The starting design was a minibinder of 77 residues directed at a DUF559 domain-containing protein from Pyramidobacter, or possibly one domain of it. It lay with its third helix along a helical stretch near the target's C terminus. All structures and binding effects described here were computed rather than measured.

Target sequence: MLKNDFAKSISKNTDESFELEFAFAAPERRWRADIAFPRVKVAVEIDGGTWTLGRHNRPGSVLKDMEKGNGYATRGWLVFHAPWEWIEDGEKVSELKEAVCKAIEKRQIEIFYGLGR

Starting design: KSMELFQAAMEAKDIVEDSPLSYAKKIPIIKKIIDALKEKLATAKEEFDRKEIKLIINIFKRFLSETIRKLKKEEAQ

Folding the sequences together gives this model.
Amino acid sequence: MLKNDFAKSISKNTDESFELEFAFAAPERRWRADIAFPRVKVAVEIDGGTWTLGRHNRPGSVLKDMEKGNGYATRGWLVFHAPWEWIEDGEKVSELKEAVCKAIEKRQIEIFYGLGR
Amino acid sequence: KSMELFQAAMEAKDIVEDSPLSYAKKIPIIKKIIDALKEKLATAKEEFDRKEIKLIINIFKRFLSETIRKLKKEEAQ
């Protein structure tokens, strides 16, 4: 699965464990992160087609996205969003991977030295 | 002084990254730094020191990968 291969690549490059479909807000909410690195609280959401023509005007979906985003924020998560098309694009996937790896690295440093609480 | 090694490593990384050397010439230098860090890891006994060195090695492995990618992109143009 492309999602799994993407997460494995990041895990190998950062030596950070990941989980797919991670329930970051259980039991309070049923929200799931597509890809999560729970120790460093970094997540990647892959949003299939939602941003191409689906405006913020879809009934209820924008408000639910905002609630989930706030749920991440209040729990200390750093979240990356990418359309499915980027995961299949070699250049875009490399740019996203690099950005996520840098974020994980920064949090690894902060955790190791007791910084950034 | 738990951060002295980290700071020295980051200074070395900045020197290599900012140098006027080509990517092709930077790559073996980065590899030598990684090898030196691996030798340091082999003799490190304290768990904090070992974890610190492993973290720094991972930073330099990513730096190496980025430099290799830049070289390949430059050669493709």

One end of the interface was largely hydrophobic. There the binder's M3, F6, F48, K51, E52 and L55 gathered around the target's I109, F112 and Y113, with E52 also hydrogen-bonding to Y113. Further along, the binder's I59 rested against the target's E105 and I109. The other end was charged: the binder's R62 touched the target's C101 and formed a salt bridge with E105, while its R69 paired with the target's E98. The binder's E66 also lay near E98, despite their like charges.

The first design carried A12L/K51I and was predicted to bind more tightly than the start, making it the current lead. Position 12, in the first helix, had no lasting contact with the target. I51 met the target's F112 as the lysine had, and a fully nonpolar side chain plausibly suited that ring better. The binder's L55 also reached the target's Q108, and its N58 gained a hydrogen bond to the target's D15.

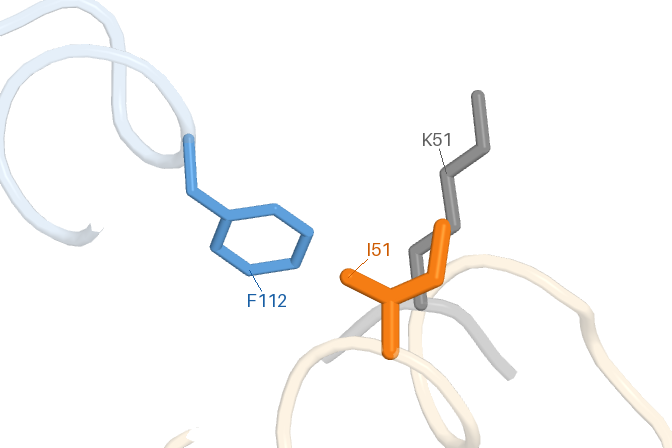
K51I beside the target's F112, with the old side chain in gray, the new one in orange and target residues in blue. These views use one predicted model apiece and draw its polar contacts as dashes; the text counts only contacts that most of the models share.

Given N58A/K73P, predicted binding dropped sharply. A58 could not hydrogen-bond to the target's D15 and only grazed E105, while P73 gave up a salt bridge that the lead's lysine made with the target's E91. Proline may also have disturbed the third helix. Elsewhere, the binder's I59 lost the target's E105, and a new salt bridge from E66 to the target's K102 evidently did not compensate.

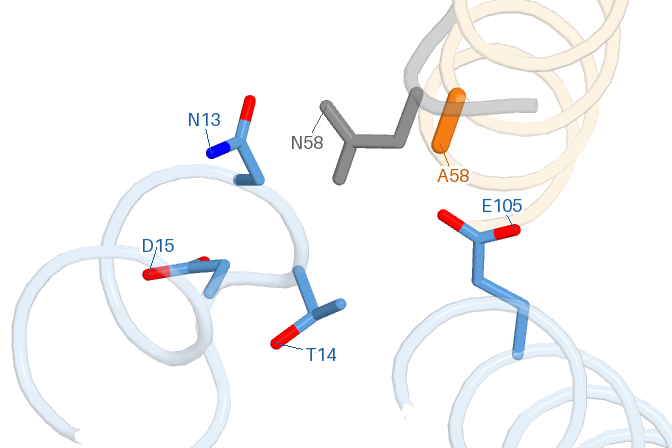
N58A with the target's N13, T14, D15 and E105.

L55V/R69E greatly weakened the modelled affinity, and the binder could no longer be placed reliably. Valine was probably too short to span the target's Q108, I109 and F112 as leucine had, and E69 would put a negative charge where arginine had paired with the target's E98. Either could have been responsible.

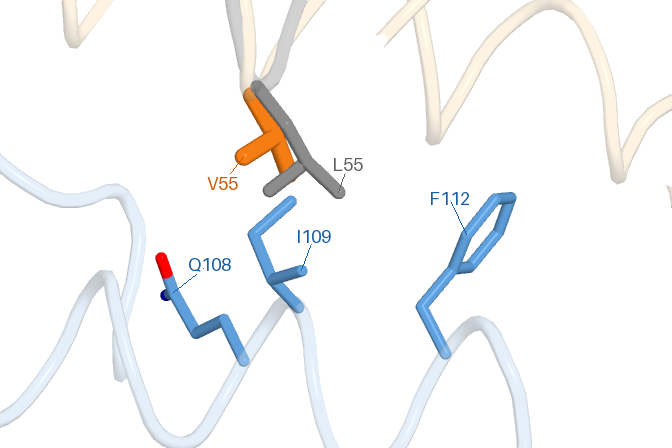
L55V with the target's Q108, I109 and F112.

With F6Y/I34L, the model indicated tighter binding, and this design became the current lead. Y6 kept the phenylalanine's contacts with the target's I109 and Y113, adding a hydroxyl to a ring of the same shape. Position 34, in the second helix, stayed clear of the target. The contacts did not reveal the source of the gain.

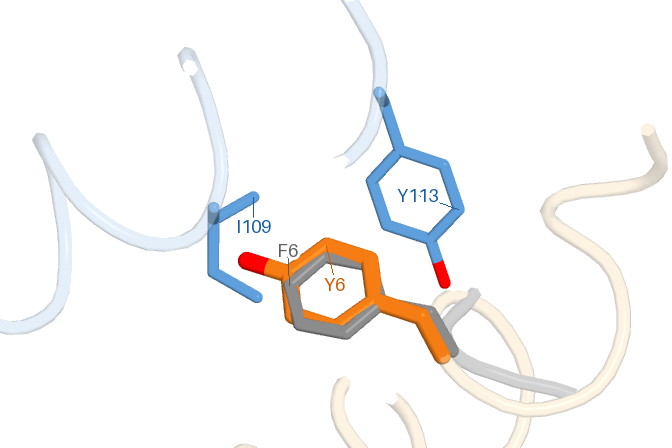
F6Y with the target's I109 and Y113.

Given E4A/I53T/K54R, computed binding rose, and all three substitutions joined the lead. Positions 4 and 53 made no sustained contact with the target before or after. R54 just reached the target's D15, which the lysine had not. Attraction to that carboxylate may have helped, although the contact was marginal and the substitution was not tested alone.

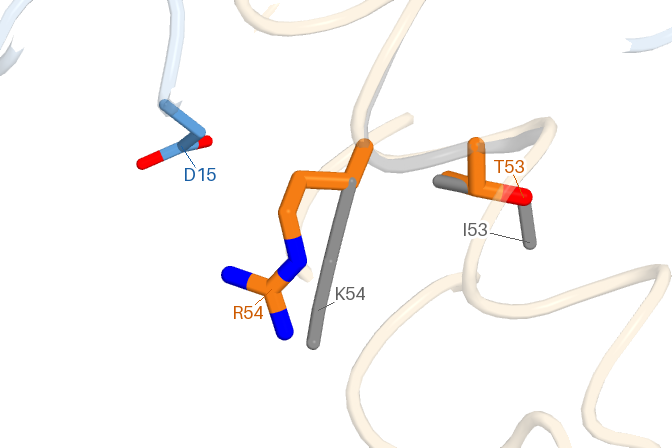
K54R and I53T with the target's D15.

Y6W/R69Y/K73S cut the predicted affinity steeply. The larger ring of W6 still lay against the target's I109 and Y113, but the uncharged Y69 and S73 lost the salt bridges to the target's E98 and E91. The binder's R62 also lost its packing against the target's E105. The damage therefore seemed to lie at the charged end.

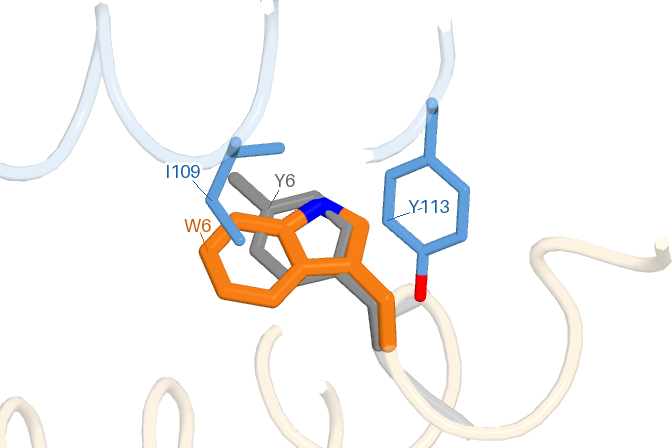
Y6W with the target's I109 and Y113.

The design bearing R54K/L55F/R69K was expected to bind far more loosely than the current lead. K54 still brushed the target's D15, and F55 kept the leucine's partners, Q108, I109 and F112. K69, however, hydrogen-bonded to the target's S94 instead of pairing with E98, and the binder's R62 again lost packing against E105. The bulkier ring or the shorter basic side chain may have unsettled the helix's fit.

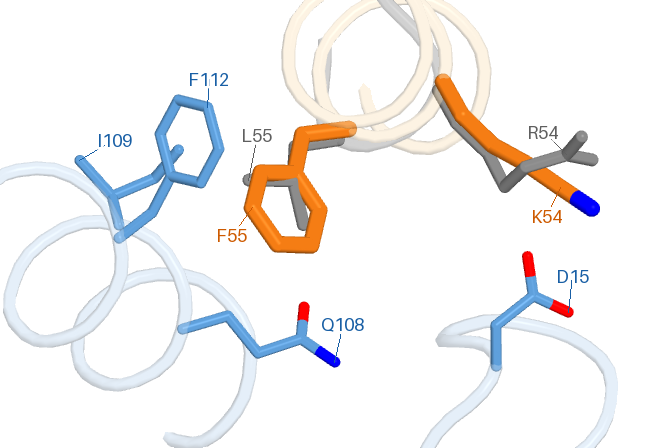
L55F and R54K with the target's D15, Q108, I109 and F112.

Given A8S/V16I, predicted binding stayed about level, and the lead was retained. Neither of these first-helix positions engaged the target in either form, consistent with modest changes there mattering little.

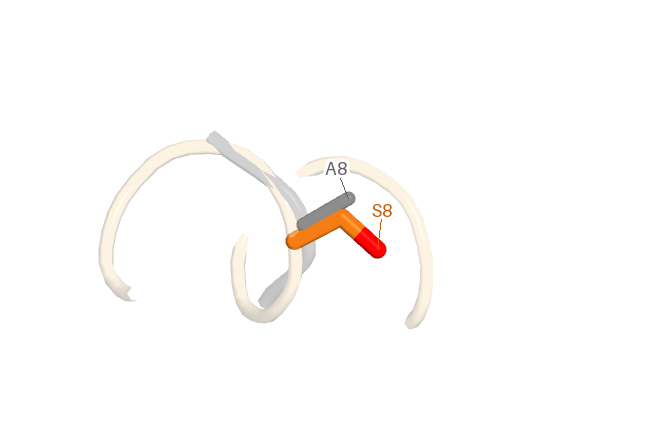
A8S, with no target residue near enough to be drawn.

R69K/K73E weakened the computed affinity. This time K69 kept the salt bridge to the target's E98, although the binder's E66 no longer rested against that residue. E73 lost the pairing with the target's E91, and reversing the charge opposite a glutamate was the likelier cause of the decline.

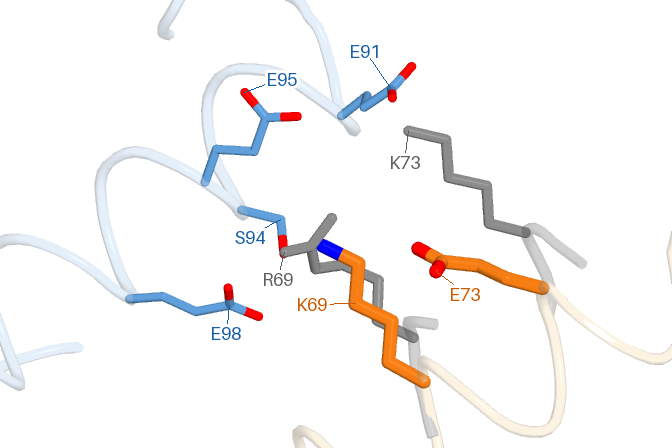
R69K and K73E with the target's E91, S94, E95 and E98.

With F48M/I59L/R62Y, the binder was predicted to be much looser than the current lead, and its position became uncertain. In the lead, F48 had leaned on the target's F112 and Y113, I59 on E105, and R62 on K102 and E105. Methionine removed an aromatic ring, leucine moved the branch point, and tyrosine could not supply the salt bridge to E105. Their effects could not be separated.

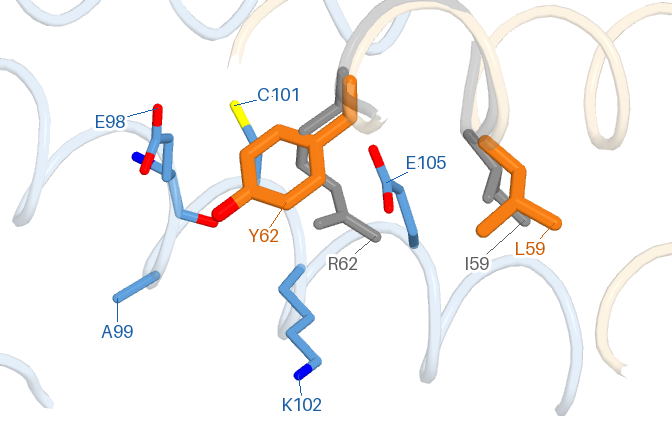
R62Y and I59L, overlaid on the earlier design's pose, with the target's E98, A99, C101, K102 and E105.

Given Y6L/L55I/E66R, modelled binding fell a long way. L6 kept the target's I109 and Y113, but I55 held only F112, losing Q108 and I109. R66 might have been expected to attract the target's E98, yet it scarcely met it, and the neighbouring R69 lost its own salt bridge there, perhaps through crowding of positive charges. The binder's R62 also parted from the target's K102.

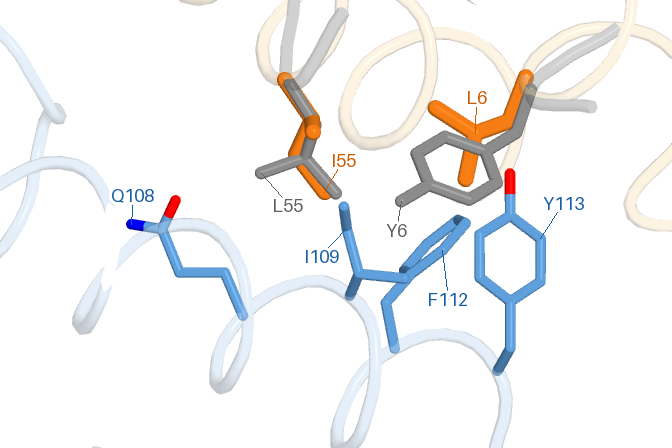
L55I and Y6L with the target's Q108, I109, F112 and Y113.

S2H/R54Q/E66I lowered the predicted affinity. H2 and Q54 remained in glancing contact with the target's Y113 and D15, respectively, and I66 lay against E98 without the glutamate's like charge. Relieving that apparent repulsion brought no net benefit. Losing the positive charge near D15 may have contributed, but the contacts offered no clear explanation.

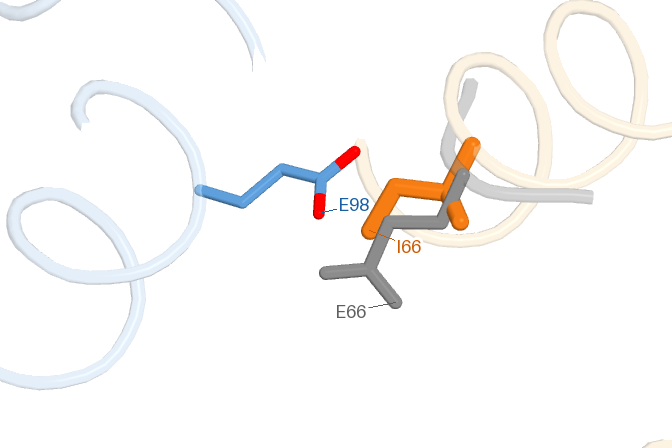
E66I with the target's E98.

The E52W/N58T design was computed to bind far more loosely than the current lead, with no dependable placement on the target. E52 had lain against the target's F112 and Y113 and hydrogen-bonded to the latter, while N58 had touched T14 and hydrogen-bonded to D15. A bulky indole and a shorter, branched threonine were probably poor stand-ins for these polar contacts.

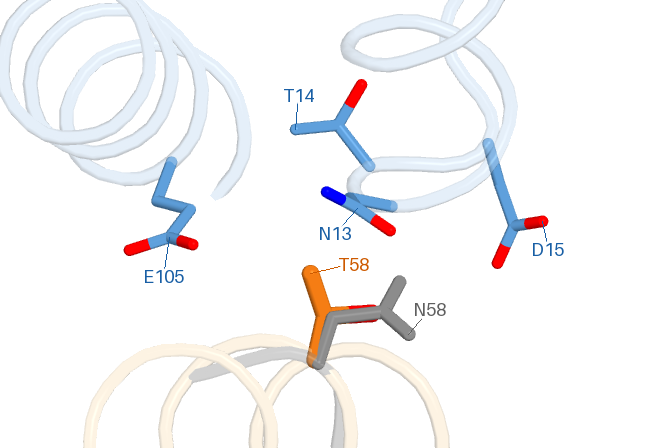
N58T, overlaid on the earlier design's pose, with the target's N13, T14, D15 and E105.

Given E52K/I59A/R62H, predicted binding dropped heavily, and the model again settled on no convincing arrangement. Lysine reversed the charge of the group that had bonded to the target's Y113. Alanine removed most of one side chain facing the target's E105, and histidine, shorter than arginine and mostly neutral, was unlikely to preserve the salt bridge to it.

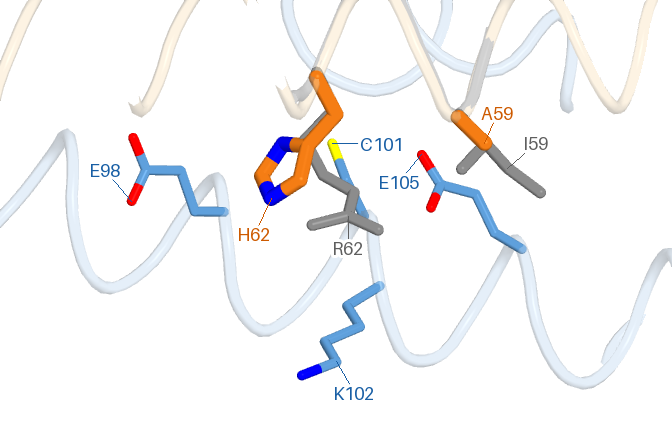
R62H and I59A, overlaid on the earlier design's pose, with the target's E98, C101, K102 and E105.

I51Q/L55I greatly reduced the expected affinity. Q51 still met the target's F112, but with a more polar side chain. I55 kept the target's I109 and F112 and once more missed Q108. The outcome suggested that this patch was sensitive to polarity, to branching or to both.

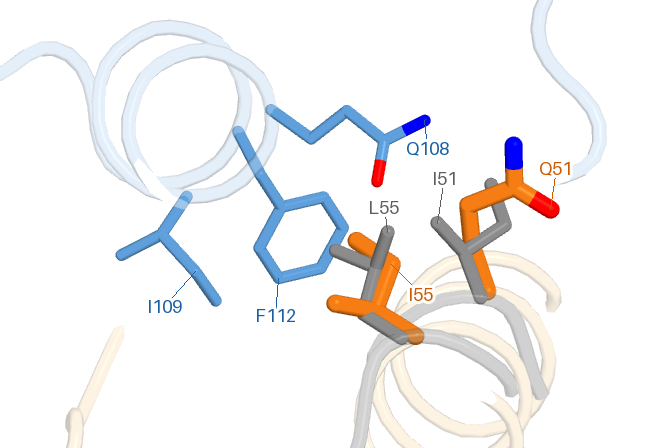
L55I and I51Q with the target's Q108, I109 and F112.

With R54L/R62Q, binding was predicted to be far looser than in the current lead, and the complex was poorly defined. Each substitution removed a positive charge facing an acidic target residue, D15 and E105 respectively. R62 had made much the closer contact, so its loss probably mattered more.

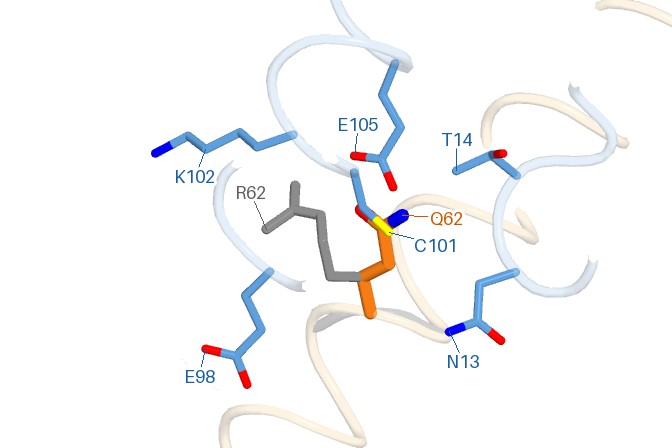
R62Q, overlaid on the earlier design's pose, with the target's N13, T14, E98, C101, K102 and E105.

Given S2V/I59K/K73Y, computed binding declined steeply, leaving no trustworthy model of the complex. S2 had only skirted the target's Y113. K59 put a flexible, charged side chain where isoleucine had rested on the target's E105, right by the binder's own R62, and Y73 lacked the charge to pair with the target's E91. These latter two substitutions were the more plausible causes.

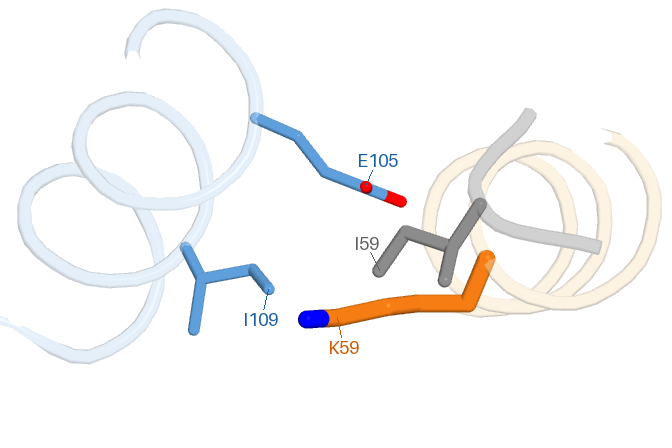
I59K with the target's E105 and I109.

The best design overall thus carried E4A/F6Y/A12L/I34L/K51I/I53T/K54R. It was predicted to bind far better than the start, through a confidently modelled interface.

Final design: KSMALYQAAMELKDIVEDSPLSYAKKIPIIKKILDALKEKLATAKEEFDRIETRLIINIFKRFLSETIRKLKKEEAQ

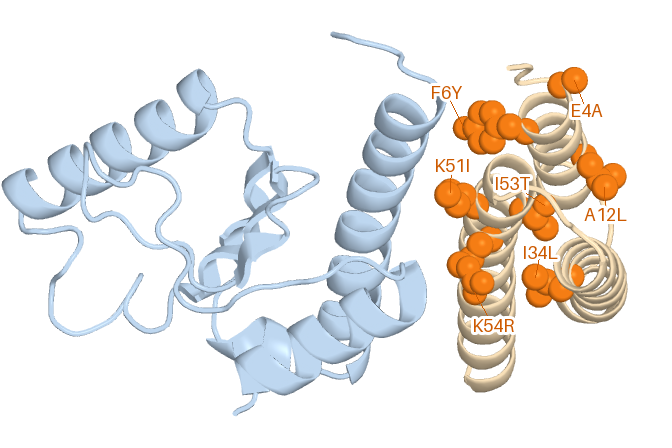
The whole final complex, with the target in pale blue, the binder in pale orange and side chains that differ from the start as orange spheres.

Because substitutions always came in groups, the preferences at single positions remained inferences. Around the target's I109, F112 and Y113, the predictions favored a close-fitting, largely nonpolar cluster of the binder's M3, Y6, F48, I51 and L55, with E52 hydrogen-bonding to Y113. Leucine seemed particularly well suited to position 55, since every design with valine, isoleucine or phenylalanine there was predicted to fare far worse. In the middle, they favored asparagine at 58 for the target's T14 and D15, isoleucine at 59 against E105, and, more tentatively, arginine at 54 near D15.

Along the target's acidic stretch, the predictions favored long, positively charged side chains: the binder's R62 for E105, R69 for E98 and K73 for E91. They argued against neutralizing or reversing these charges, disrupting the hydrogen bonds at 52 and 58, or reshaping the side chains at 55 and 59. Nor did they support replacing the binder's E66 merely because it sat near a like charge.